Client: My target is holo-[acyl-carrier-protein] synthase from Verrucomicrobiae: MIFGTGIDIIDVARIGRVHSRWGEKFLNKFLRPDEIKYCQQQADPSPSIAARFAGKEAVSKAFGTGIGEKLNWHDLEIVHHERGRPMVRLHGKAKVLLMELGGKSVHISLSHSDGQAAAMAVLEG

My starting design is an antibody Fv: VH: EVQLVESGGGLVQPGGSLRLSCAASGYTFTDDEINWVRQAPGKGLEWVGWINDGTGKTTYAADFKRRFTFSLDTSKSTAYLQMNSLRAEDTAVYYCAKAELDDYYFYSYIDVWGQGTLVTVSS VL: DIQMTQSPSSLSASVGDRVTITCSASQDIKFALNWYQQKPGKAPKVLIYFANKLGSGVPSRFSGSGSGTDFTLTISSLQPEDFATYYCQQSYSDPTTFGQGTKVEIK

Here is the predicted structure of the unmutated complex.
């Protein structure tokens, strides 16, 4: 059963400008250490960073909370399991929230084109 | 407690130079952004520019980028504003200010202001 | 450059009054709007950031609202310490710009 869905689109150039201006402080605001490591291994990290921003926003919308008191950026982690599709790993408040809603799992899909990153999320119960 | 203290203001003749200091305490210079904002007597706030103390990157408002230069001494937790070719219209209180990045969509805001230092450019 | 226009330029009010100040941006700035309070002879202090989030230690009688181009600062019950000049600032793009200020005076 689908309990919620979310979608988000973000300008990759905007993410690139914030990253260029603020450096590691920006990344630490919403990425976990392994996500930072993954993004920094890319020749151009901006698309990977933007995709994770959009992914986490989409998940927050699927939970119906947005990012805030009930669900923080670091409660969500975008991971790539070997050569598989991206997945979201839940931490802290996100695990609690999933259980409170009676949810089973959260699924994501990430995409980007010229200048934009997009994500969708599905909360399944 | 984070504090910023400006110094180096005073009276200078037109065409002169002056270096302002902004001493930070209560935090160590890392990936933070120091803004310079000025306020002419009886007027509003005017942004001069910023320097990021971690990355060393700078941006200047167009009116200032030829005459004003930001620098840092990270060992002293101090930012500097070098002002050259000063004019009467540069008379103002100069503030240094620490910007912060919000947790929502990562826009900036100024969370700590120094007390300001007065620069008077007059014959 | 994004122009910020505040209204009114000044107002007189009594302790206990509800006060509203508006700030209009020349283009869509999303939620990238901050409010600062400046008392005579003092440095500015952040009141509101991200259009509607209270700065640390700011009393709950202050609130911000709006998005896009039109924003409002509200003081629900004016106190003696609130007589000051208020500035909005957009942080959507460089150069960041301030409104001209609104002076709130005791009636």
């Amino acid at each position: 059963m689908i309990f919620g869905t979310g979608i988000d689109i973000i300008d990759v150039a905007r993410i690139g400008r914030v990253h260029s201006r603020w450096g590691e402080k920006f990344l630490n605001k919403f990425l976990r250490p392994d996500e930072i490591k993954y993004c920094q291994q890319q020749a151009d990290p901006s698309p990977s960073i933007a995709a994770r921003f959009a992914g986490k926003e989409a998940v927050s919308k699927a939970f119906g909370t947005g990012i805030g008191e009930k669900l923080n950026w670091h409660d969500l982690e975008i991971v790539h399991h070997e050569r598989g599709r991206p997945m979201v790993r839940l931490h802290g408040k996100a695990k609690v929230l999933l259980m409170e809603l009676g949810g089973k799992s959260v699924h994501i899909s990430l995409s980007h084109s010229d200048g934009q990153a997009a994500a969708m999320a599905v909360l399944e119960g | 407690e984070v504090q910023l203290v400006e110094s180096g203001g005073g009276l200078v003749q037109p065409g002169g130079s002056l270096r302002l200091s902004c001493a930070a305490s209560g935090y160590t210079f890392t990936d933070d952004e120091i803004n310079w904002v000025r306020q002419a007597p009886g007027k509003g706030l005017e942004w001069v520019g910023w320097i990021n103390d971690g990355t060393g990157k700078t941006t200047y408002a167009a009116d200032f980028k030829r005459r004003f230069t930001f620098s840092l001494d990270t060992s002293k937790s101090t930012a500097y504003l070098q002002m050259n070719s000063l004019r009467a219209e540069d008379t103002a209180v100069y503030y240094c200010a620490k910007a912060e990045l919000d947790d929502y969509y990562f826009y900036s805001y100024i969370d700590v202001w120094g007390q300001g230092t007065l620069v008077t450019v007059s014959s | 450059d994004i122009q910020m226009t505040q209204s009114p330029s000044s107002l007189s009010a009594s302790v206990g009054d509800r006060v509203t100040i508006t700030c209009s941006a020349s283009q869509d700035i999303k939620f990238a709007l901050n409010w600062y309070q400046q008392k005579p002879g003092k440095a500015p202090k952040v009141l509101i950031y991200f259009a509607n989030k209270l700065g640390s230690g700011v009393p709950s009688r202050f609130s911000g609202s709006g998005s896009g181009t039109d924003f409002t600062l509200t003081i629900s019950s004016l106190q003696p310490e609130d007589f000051a000049t208020y500035y909005c600032q957009q942080s959507y793009s460089d150069p960041t710009t301030f409104g001209q200020g609104t002076k709130v005076e005791i009636k």

How does it sit?

Consultant: The structures and outcomes here are all computed, not measured in an assay. Numbering runs sequentially along each chain, and residues without a heavy-chain or light-chain label are the target's.

The antibody meets a mostly helical site. In CDR-H3, heavy-chain Leu101 and Phe106 cover an aromatic patch of Trp22, Phe26, Phe30, Phe53 and Trp73. Around it, heavy-chain Asp32, Glu33, Glu100 and Asp103 and light-chain Asp94 form salt bridges with Arg21, Lys25 or Lys29.

Client: Heavy-chain Tyr107, in CDR-H3, rests against Arg14. Tell me plainly whether mutating it to Asn helps or harms binding.

Consultant: It harms predicted binding. Asn hydrogen-bonds to Arg14, but that probably cannot replace a broad ring lying against the arginine. The starting design remains the template.

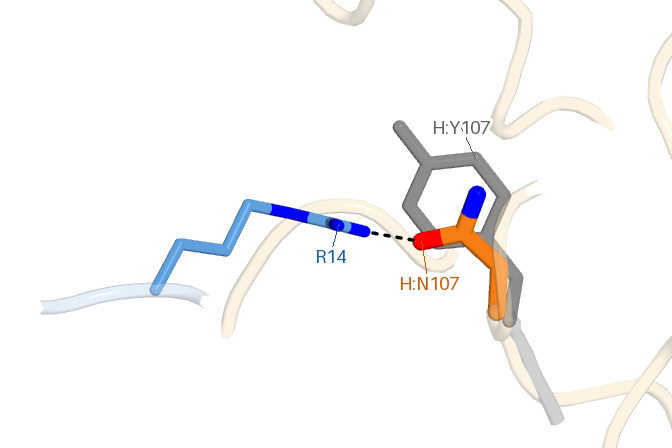
Heavy-chain Tyr107 to Asn beside Arg14, with the old side chain gray, the new one orange and target residues blue. Throughout, dashed lines are the polar contacts of just the one model drawn; the discussion ignores those that don't recur across predictions.

Client: Heavy-chain Tyr105, in CDR-H3, touches Phe53, hydrogen-bonds to Glu57 and has a backbone hydrogen bond with Arg14. Would you expect Arg there to destabilise the complex?

Consultant: No, the complex is predicted to be stabilised. Arg keeps the Phe53 and Arg14 contacts and forms salt bridges with Asp8 and Glu57, so its charge likely suits this acidic corner. This becomes the template.

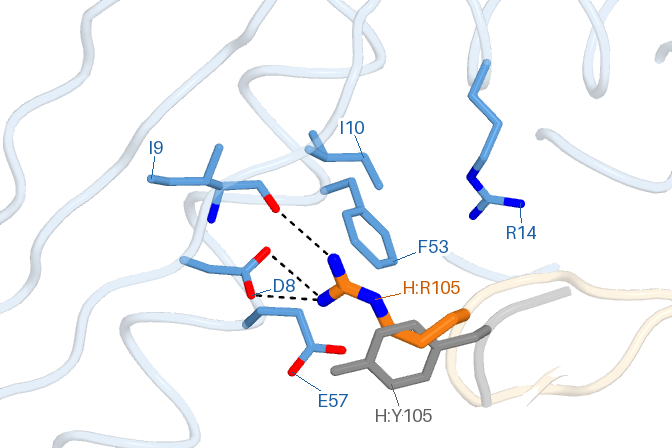
Heavy-chain Tyr105 to Arg among Asp8, Arg14, Phe53 and Glu57.

Client: Heavy-chain Leu101 lies against Val18, Trp22 and Phe26, with a backbone hydrogen bond to Lys29. Is a variant combining heavy-chain Leu101 to Ile with heavy-chain Tyr107 to Leu, beside Arg14, a stronger binder?

Consultant: No, it is predicted to be much weaker. Ile trades Val18 and Phe26 for Lys25, the new Leu only grazes Arg14, and salt bridges to Lys29 and Asp8 disappear. Both side chains may fit poorly, though their effects cannot be separated.

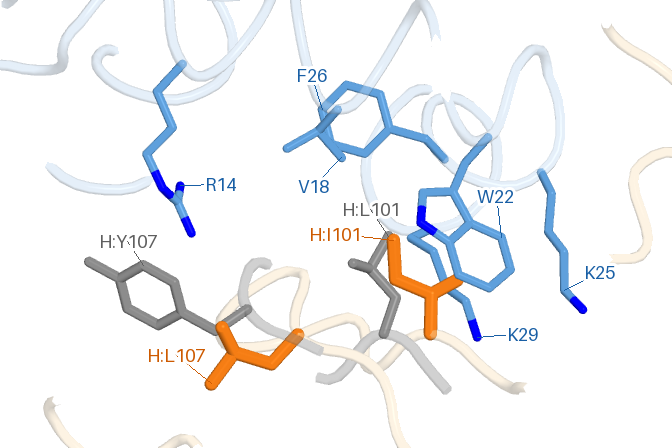
Heavy-chain Leu101 to Ile and Tyr107 to Leu, with the target's Arg14, Val18, Trp22 and Phe26.

Client: Heavy-chain Lys57, in CDR-H2, hydrogen-bonds to Ser20, while heavy-chain Arg105 pairs with Asp8 and Glu57. True or false: heavy-chain Lys57 to Arg plus Arg105 to Trp strengthens binding.

Consultant: False; modelled binding gets far weaker. The new Arg adds a bond to Ser20's backbone, but Trp retains only the backbone bond with Arg14. Losing the salt bridges and Phe53 packing without replacement probably explains it.

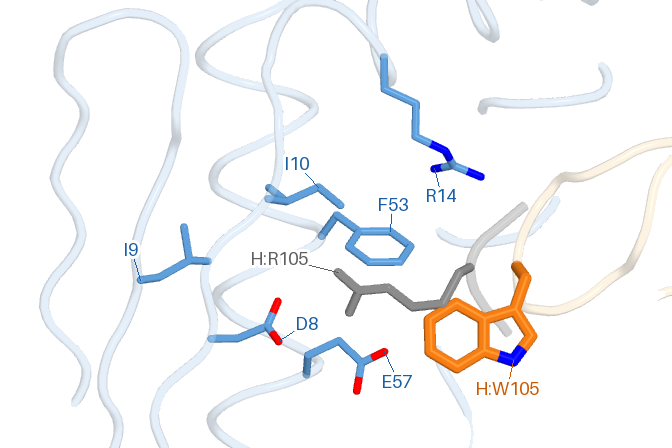
Heavy-chain Arg105 to Trp near Asp8, Arg14, Phe53 and Glu57.

Client: Take heavy-chain Leu101 to Tyr on the aromatic patch; heavy-chain Tyr104 to Ile, where the ring brushes Phe53, Glu57 and Trp73; and light-chain Asp94 to Tyr, where CDR-L3 pairs with Arg21. Is that a weaker or stronger partner?

Consultant: Far weaker, the prediction suggests. No reliable pose emerges, so there are no new contacts to explain it.

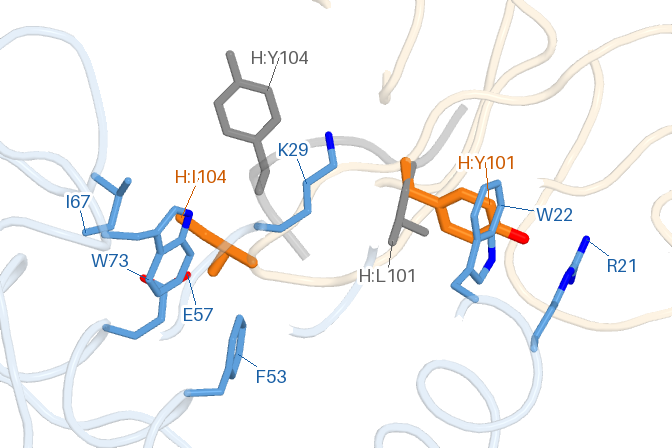
Heavy-chain Leu101 to Tyr and Tyr104 to Ile, overlaid on the template's pose near the target's Trp22, Lys29, Phe53 and Trp73.

Client: In CDR-H3, heavy-chain Asp102 hardly reaches Lys29, while heavy-chain Asp103 forms a salt bridge with it and a backbone hydrogen bond with Trp73. Does the heavy-chain Asp102 to Arg, Asp103 to Leu variant bind more tightly or more loosely?

Consultant: More loosely, as modelled. Arg finds no steady partner, and Leu enters the aromatic patch. Heavy-chain Arg105 loses its salt bridges and Phe53 contact, suggesting the loop rearranges at a net cost.

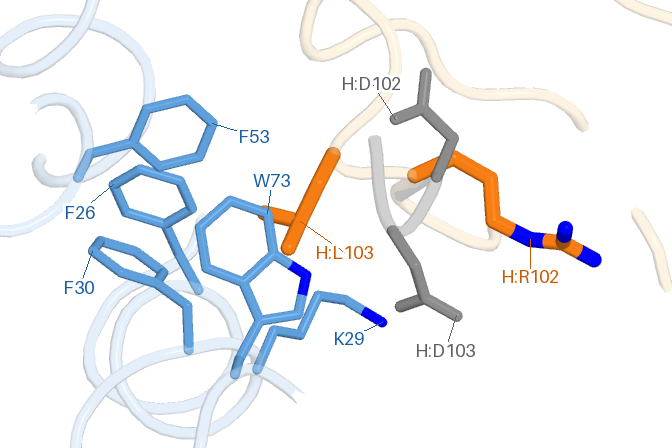
Heavy-chain Asp102 to Arg and Asp103 to Leu, with the target's Phe26, Lys29, Phe53 and Trp73.

Client: Heavy-chain Ala99, in CDR-H3, touches Trp22. Does mutating it to His help or harm, alongside heavy-chain Asp103 to Ile at the Lys29 salt bridge?

Consultant: It harms predicted binding greatly. His makes a backbone hydrogen bond with Lys25 and Ile joins the aromatic patch, but CDR-H2 loses contacts with Ser20 and Arg21. The new packing may pull the antibody off that edge.

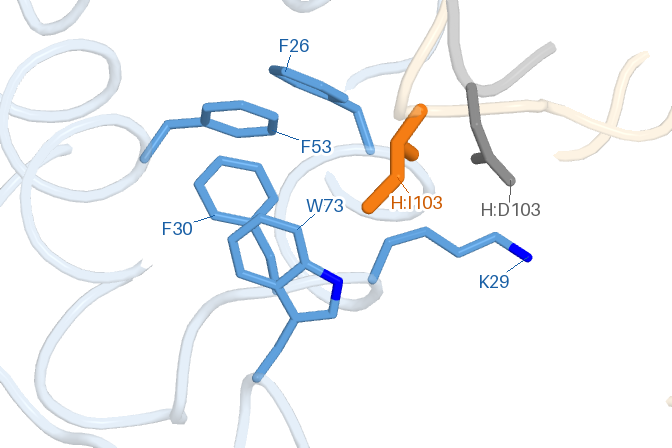
Heavy-chain Asp103 to Ile near Phe26, Lys29, Phe53 and Trp73, with the template overlaid on the variant's pose.

Client: Would heavy-chain Leu101 to Val alone, against Val18, Trp22 and Phe26, destabilise the complex?

Consultant: Yes, severe destabilisation is expected, and the antibody has no dependable placement. Val is shorter and branches nearer the backbone, so this spot probably needs Leu's reach and shape as well as its hydrophobicity.

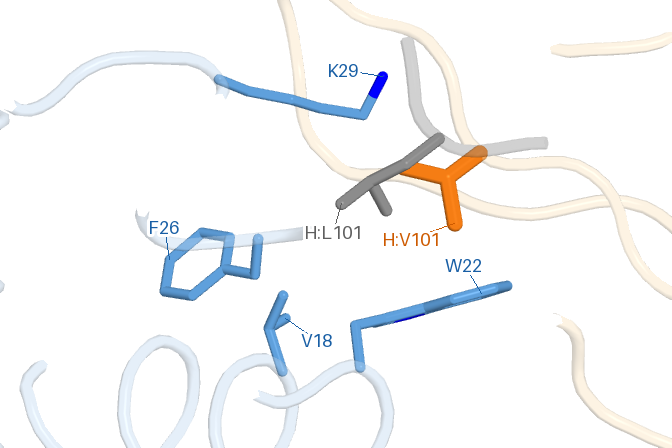
Heavy-chain Leu101 to Val among Val18, Trp22, Phe26 and Lys29.

Client: Heavy-chain Glu33, in CDR-H1, pairs with Arg21 and touches Trp22; heavy-chain Trp50, in CDR-H2, leans on Arg21. Is the heavy-chain Glu33 to Asp, Trp50 to Tyr variant a stronger binder?

Consultant: Yes, stronger by prediction. Both smaller residues keep those partners. Heavy-chain Thr55 gains Arg21 and heavy-chain Asp31 gains Lys25, although heavy-chain Asp32 loses its salt bridge and heavy-chain Lys57 its hydrogen bond. Less bulk may let the loops settle differently around Arg21. Both mutations enter the template.

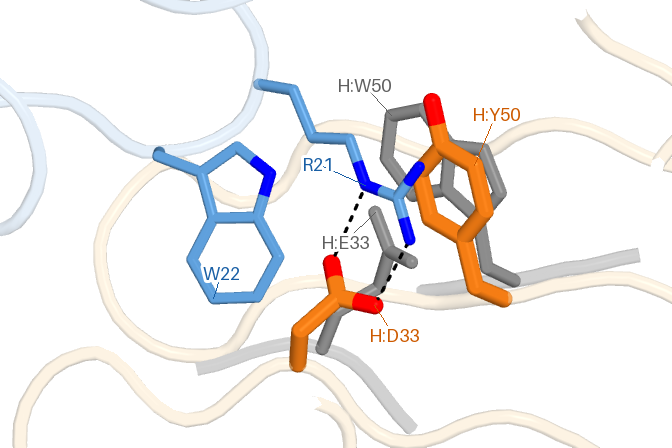
Heavy-chain Glu33 to Asp and Trp50 to Tyr beside the target's Arg21 and Trp22.

Client: True or false: heavy-chain Tyr50 to Lys, against Arg21, plus heavy-chain Leu101 to Gly, on the aromatic patch, strengthens binding.

Consultant: False; computed binding is far weaker, with no trustworthy pose. Lys might repel Arg21, while Gly removes a packing side chain and may loosen the loop.

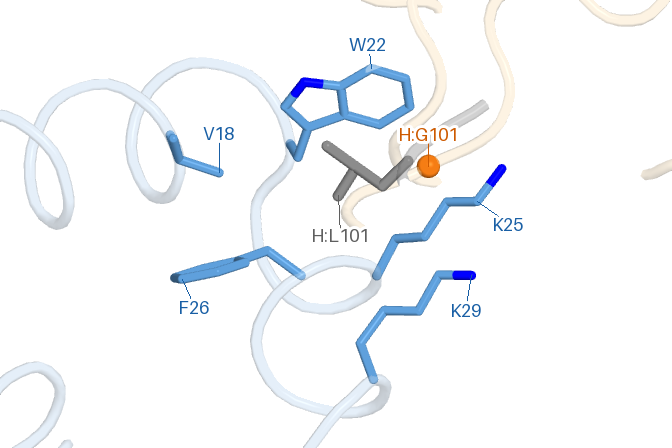
Heavy-chain Leu101 to Gly, overlaid on the template's pose near Val18, Trp22 and Phe26.

Client: Heavy-chain Asn52, in CDR-H2, hydrogen-bonds to Arg21's backbone, heavy-chain Phe106 sits in the aromatic patch, and heavy-chain Tyr107 meets Arg14. Do mutations to Leu, Trp and Met, respectively, make a weaker or stronger partner?

Consultant: Much weaker, it appears from the prediction. The pose is uncertain, so a lost hydrogen bond or crowding by Trp is only a guess.

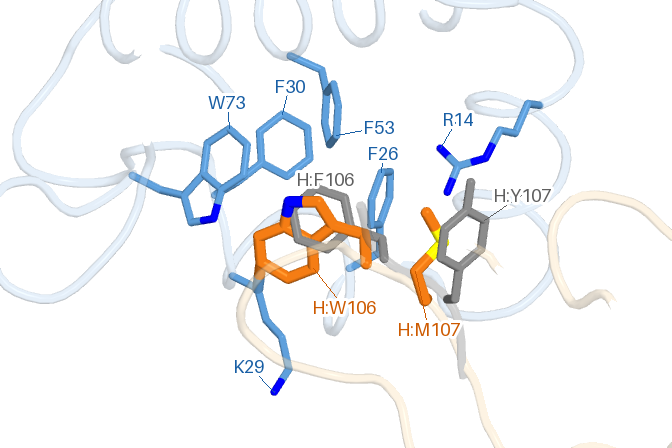
Heavy-chain Phe106 to Trp and Tyr107 to Met, with the target's Arg14, Phe26, Phe53 and Trp73.

Client: With heavy-chain Asp102 to Glu, at the fringe of Lys29, and heavy-chain Tyr107 to Trp, against Arg14, is binding tighter or looser than the template's?

Consultant: Looser, as computed. Glu makes no lasting contact, and Trp still meets Arg14. Heavy-chain Asp32 regains its salt bridge, but heavy-chain Thr55 and Ala99 lose packing around the target's Arg21 and Trp22, so the cost may be indirect.

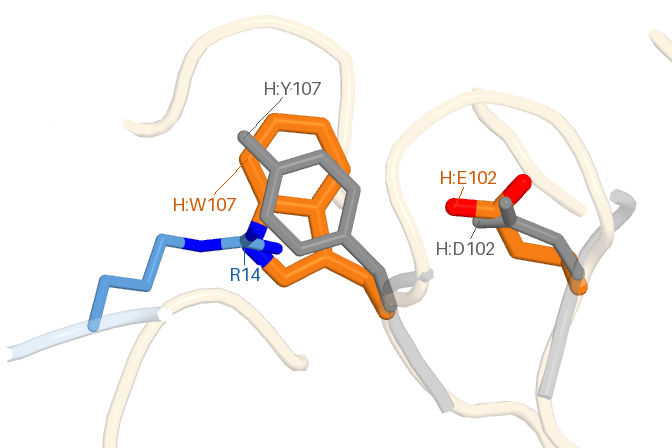
Heavy-chain Asp102 to Glu and Tyr107 to Trp, with the target's Arg14.

Client: Heavy-chain Phe106 contacts Phe26, Lys29, Phe30, Phe53 and Trp73, with a backbone bond to Arg14; heavy-chain Lys57 now rests on Arg21. Do heavy-chain Phe106 to Tyr and Lys57 to Arg together help or harm?

Consultant: They harm modelled binding. Arg keeps Arg21 and hydrogen-bonds to Ser20, but Tyr holds only Phe26 and Phe53. Its hydroxyl probably sits badly in this nonpolar patch, though neither mutation appears alone.

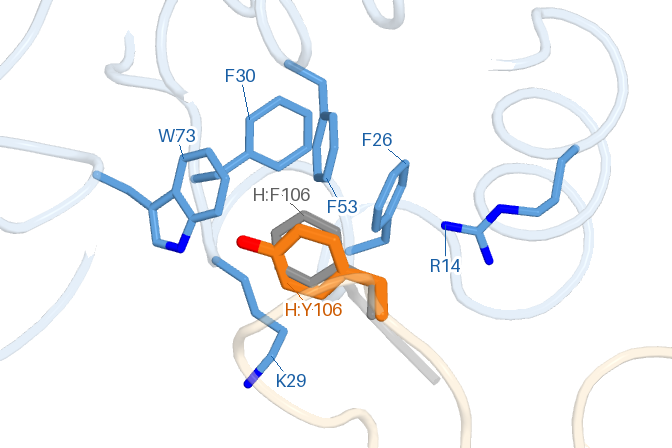
Heavy-chain Phe106 to Tyr among Phe26, Phe30, Phe53 and Trp73.

Client: Consider heavy-chain Asp33 to Val at the Arg21 salt bridge, heavy-chain Arg105 to Pro at the Asp8 and Glu57 bridges, and heavy-chain Phe106 to Leu in the aromatic patch. Would you expect destabilisation?

Consultant: No, the complex is predicted to be stabilised, in a shifted pose. Val lies against Arg21 and Trp22. Pro takes over Phe26, Lys29, Phe30, Phe53 and Trp73, while Leu meets Arg14, Phe26 and Phe53. Heavy-chain Tyr104 now presses on Phe53 and hydrogen-bonds to Glu57. This joint repacking apparently outweighs the lost salt bridges, and all three mutations enter the template.

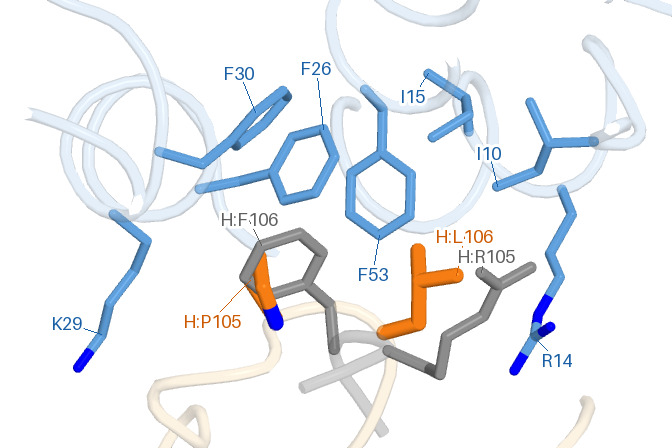
Heavy-chain Arg105 to Pro and Phe106 to Leu, with the target's Arg14, Phe26, Phe30 and Phe53.

Client: Heavy-chain Val33 touches Arg21 and Trp22; heavy-chain Leu101 touches Trp22, Phe26 and Lys29; light-chain Tyr92, in CDR-L3, touches Arg14. Is a variant with Glu, Phe and Gln there, respectively, a stronger binder?

Consultant: No, it is predicted to be far weaker. Glu restores an Arg21 salt bridge and Gln hydrogen-bonds to Arg14. Phe keeps the packing and adds Lys25, but loses the backbone bond to Lys29. That loss, or removing the ring beside Arg14, may matter; the contacts do not settle it.

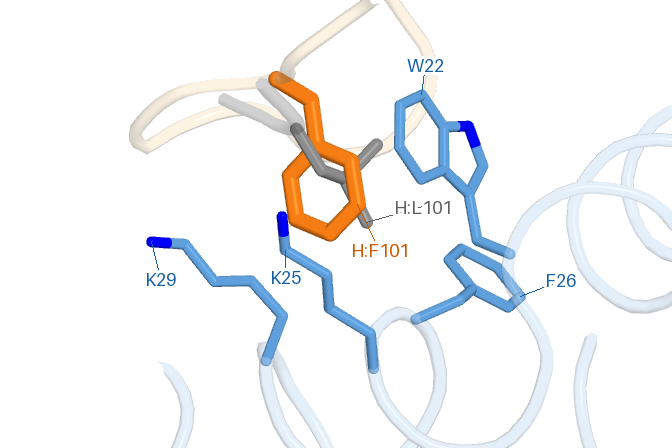
Heavy-chain Leu101 to Phe among Trp22, Lys25, Phe26 and Lys29.

Client: Which design is best overall?

Consultant: The one carrying heavy-chain Glu33 to Val, Trp50 to Tyr, Tyr105 to Pro and Phe106 to Leu. Its interface is confidently modelled, and it is predicted to bind far better than the start: VH: EVQLVESGGGLVQPGGSLRLSCAASGYTFTDDVINWVRQAPGKGLEWVGYINDGTGKTTYAADFKRRFTFSLDTSKSTAYLQMNSLRAEDTAVYYCAKAELDDYPLYSYIDVWGQGTLVTVSS VL: DIQMTQSPSSLSASVGDRVTITCSASQDIKFALNWYQQKPGKAPKVLIYFANKLGSGVPSRFSGSGSGTDFTLTISSLQPEDFATYYCQQSYSDPTTFGQGTKVEIK

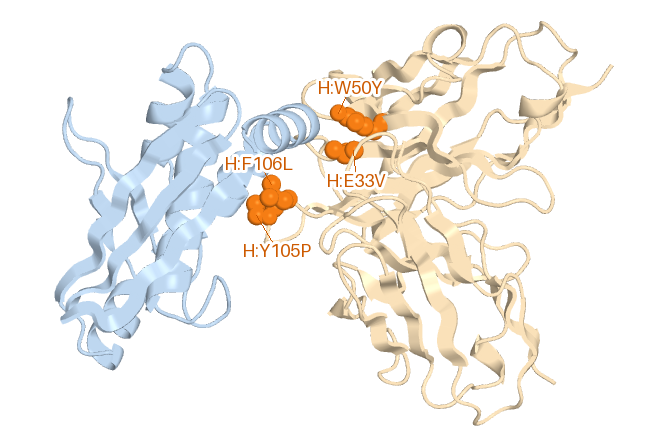
The whole final complex, with the target pale blue, the antibody pale orange and side chains that differ from the start as orange spheres.

Client: What does this target want from a binder?

Consultant: The predictions favor closely fitting nonpolar side chains on the aromatic patch: heavy-chain Leu101, with heavy-chain Pro105 and Leu106 as a pair. At the rim, they favor acids at heavy-chain 32, 100 and 103 and light-chain 94, facing Lys25, Lys29 and Arg21. Heavy-chain Val33 and Tyr50 supply packing around the target's Arg21, and Glu57 takes a polar partner, heavy-chain Tyr104 or, in the earlier pose, heavy-chain Arg105.

They argue against replacing heavy-chain Leu101, since every variant doing so fares far worse, although only Val appears alone. They also disfavor Asn at heavy-chain 107 and, less certainly because the mutations come in combination, larger rings at heavy-chain 106 or hydrophobic residues at heavy-chain 103.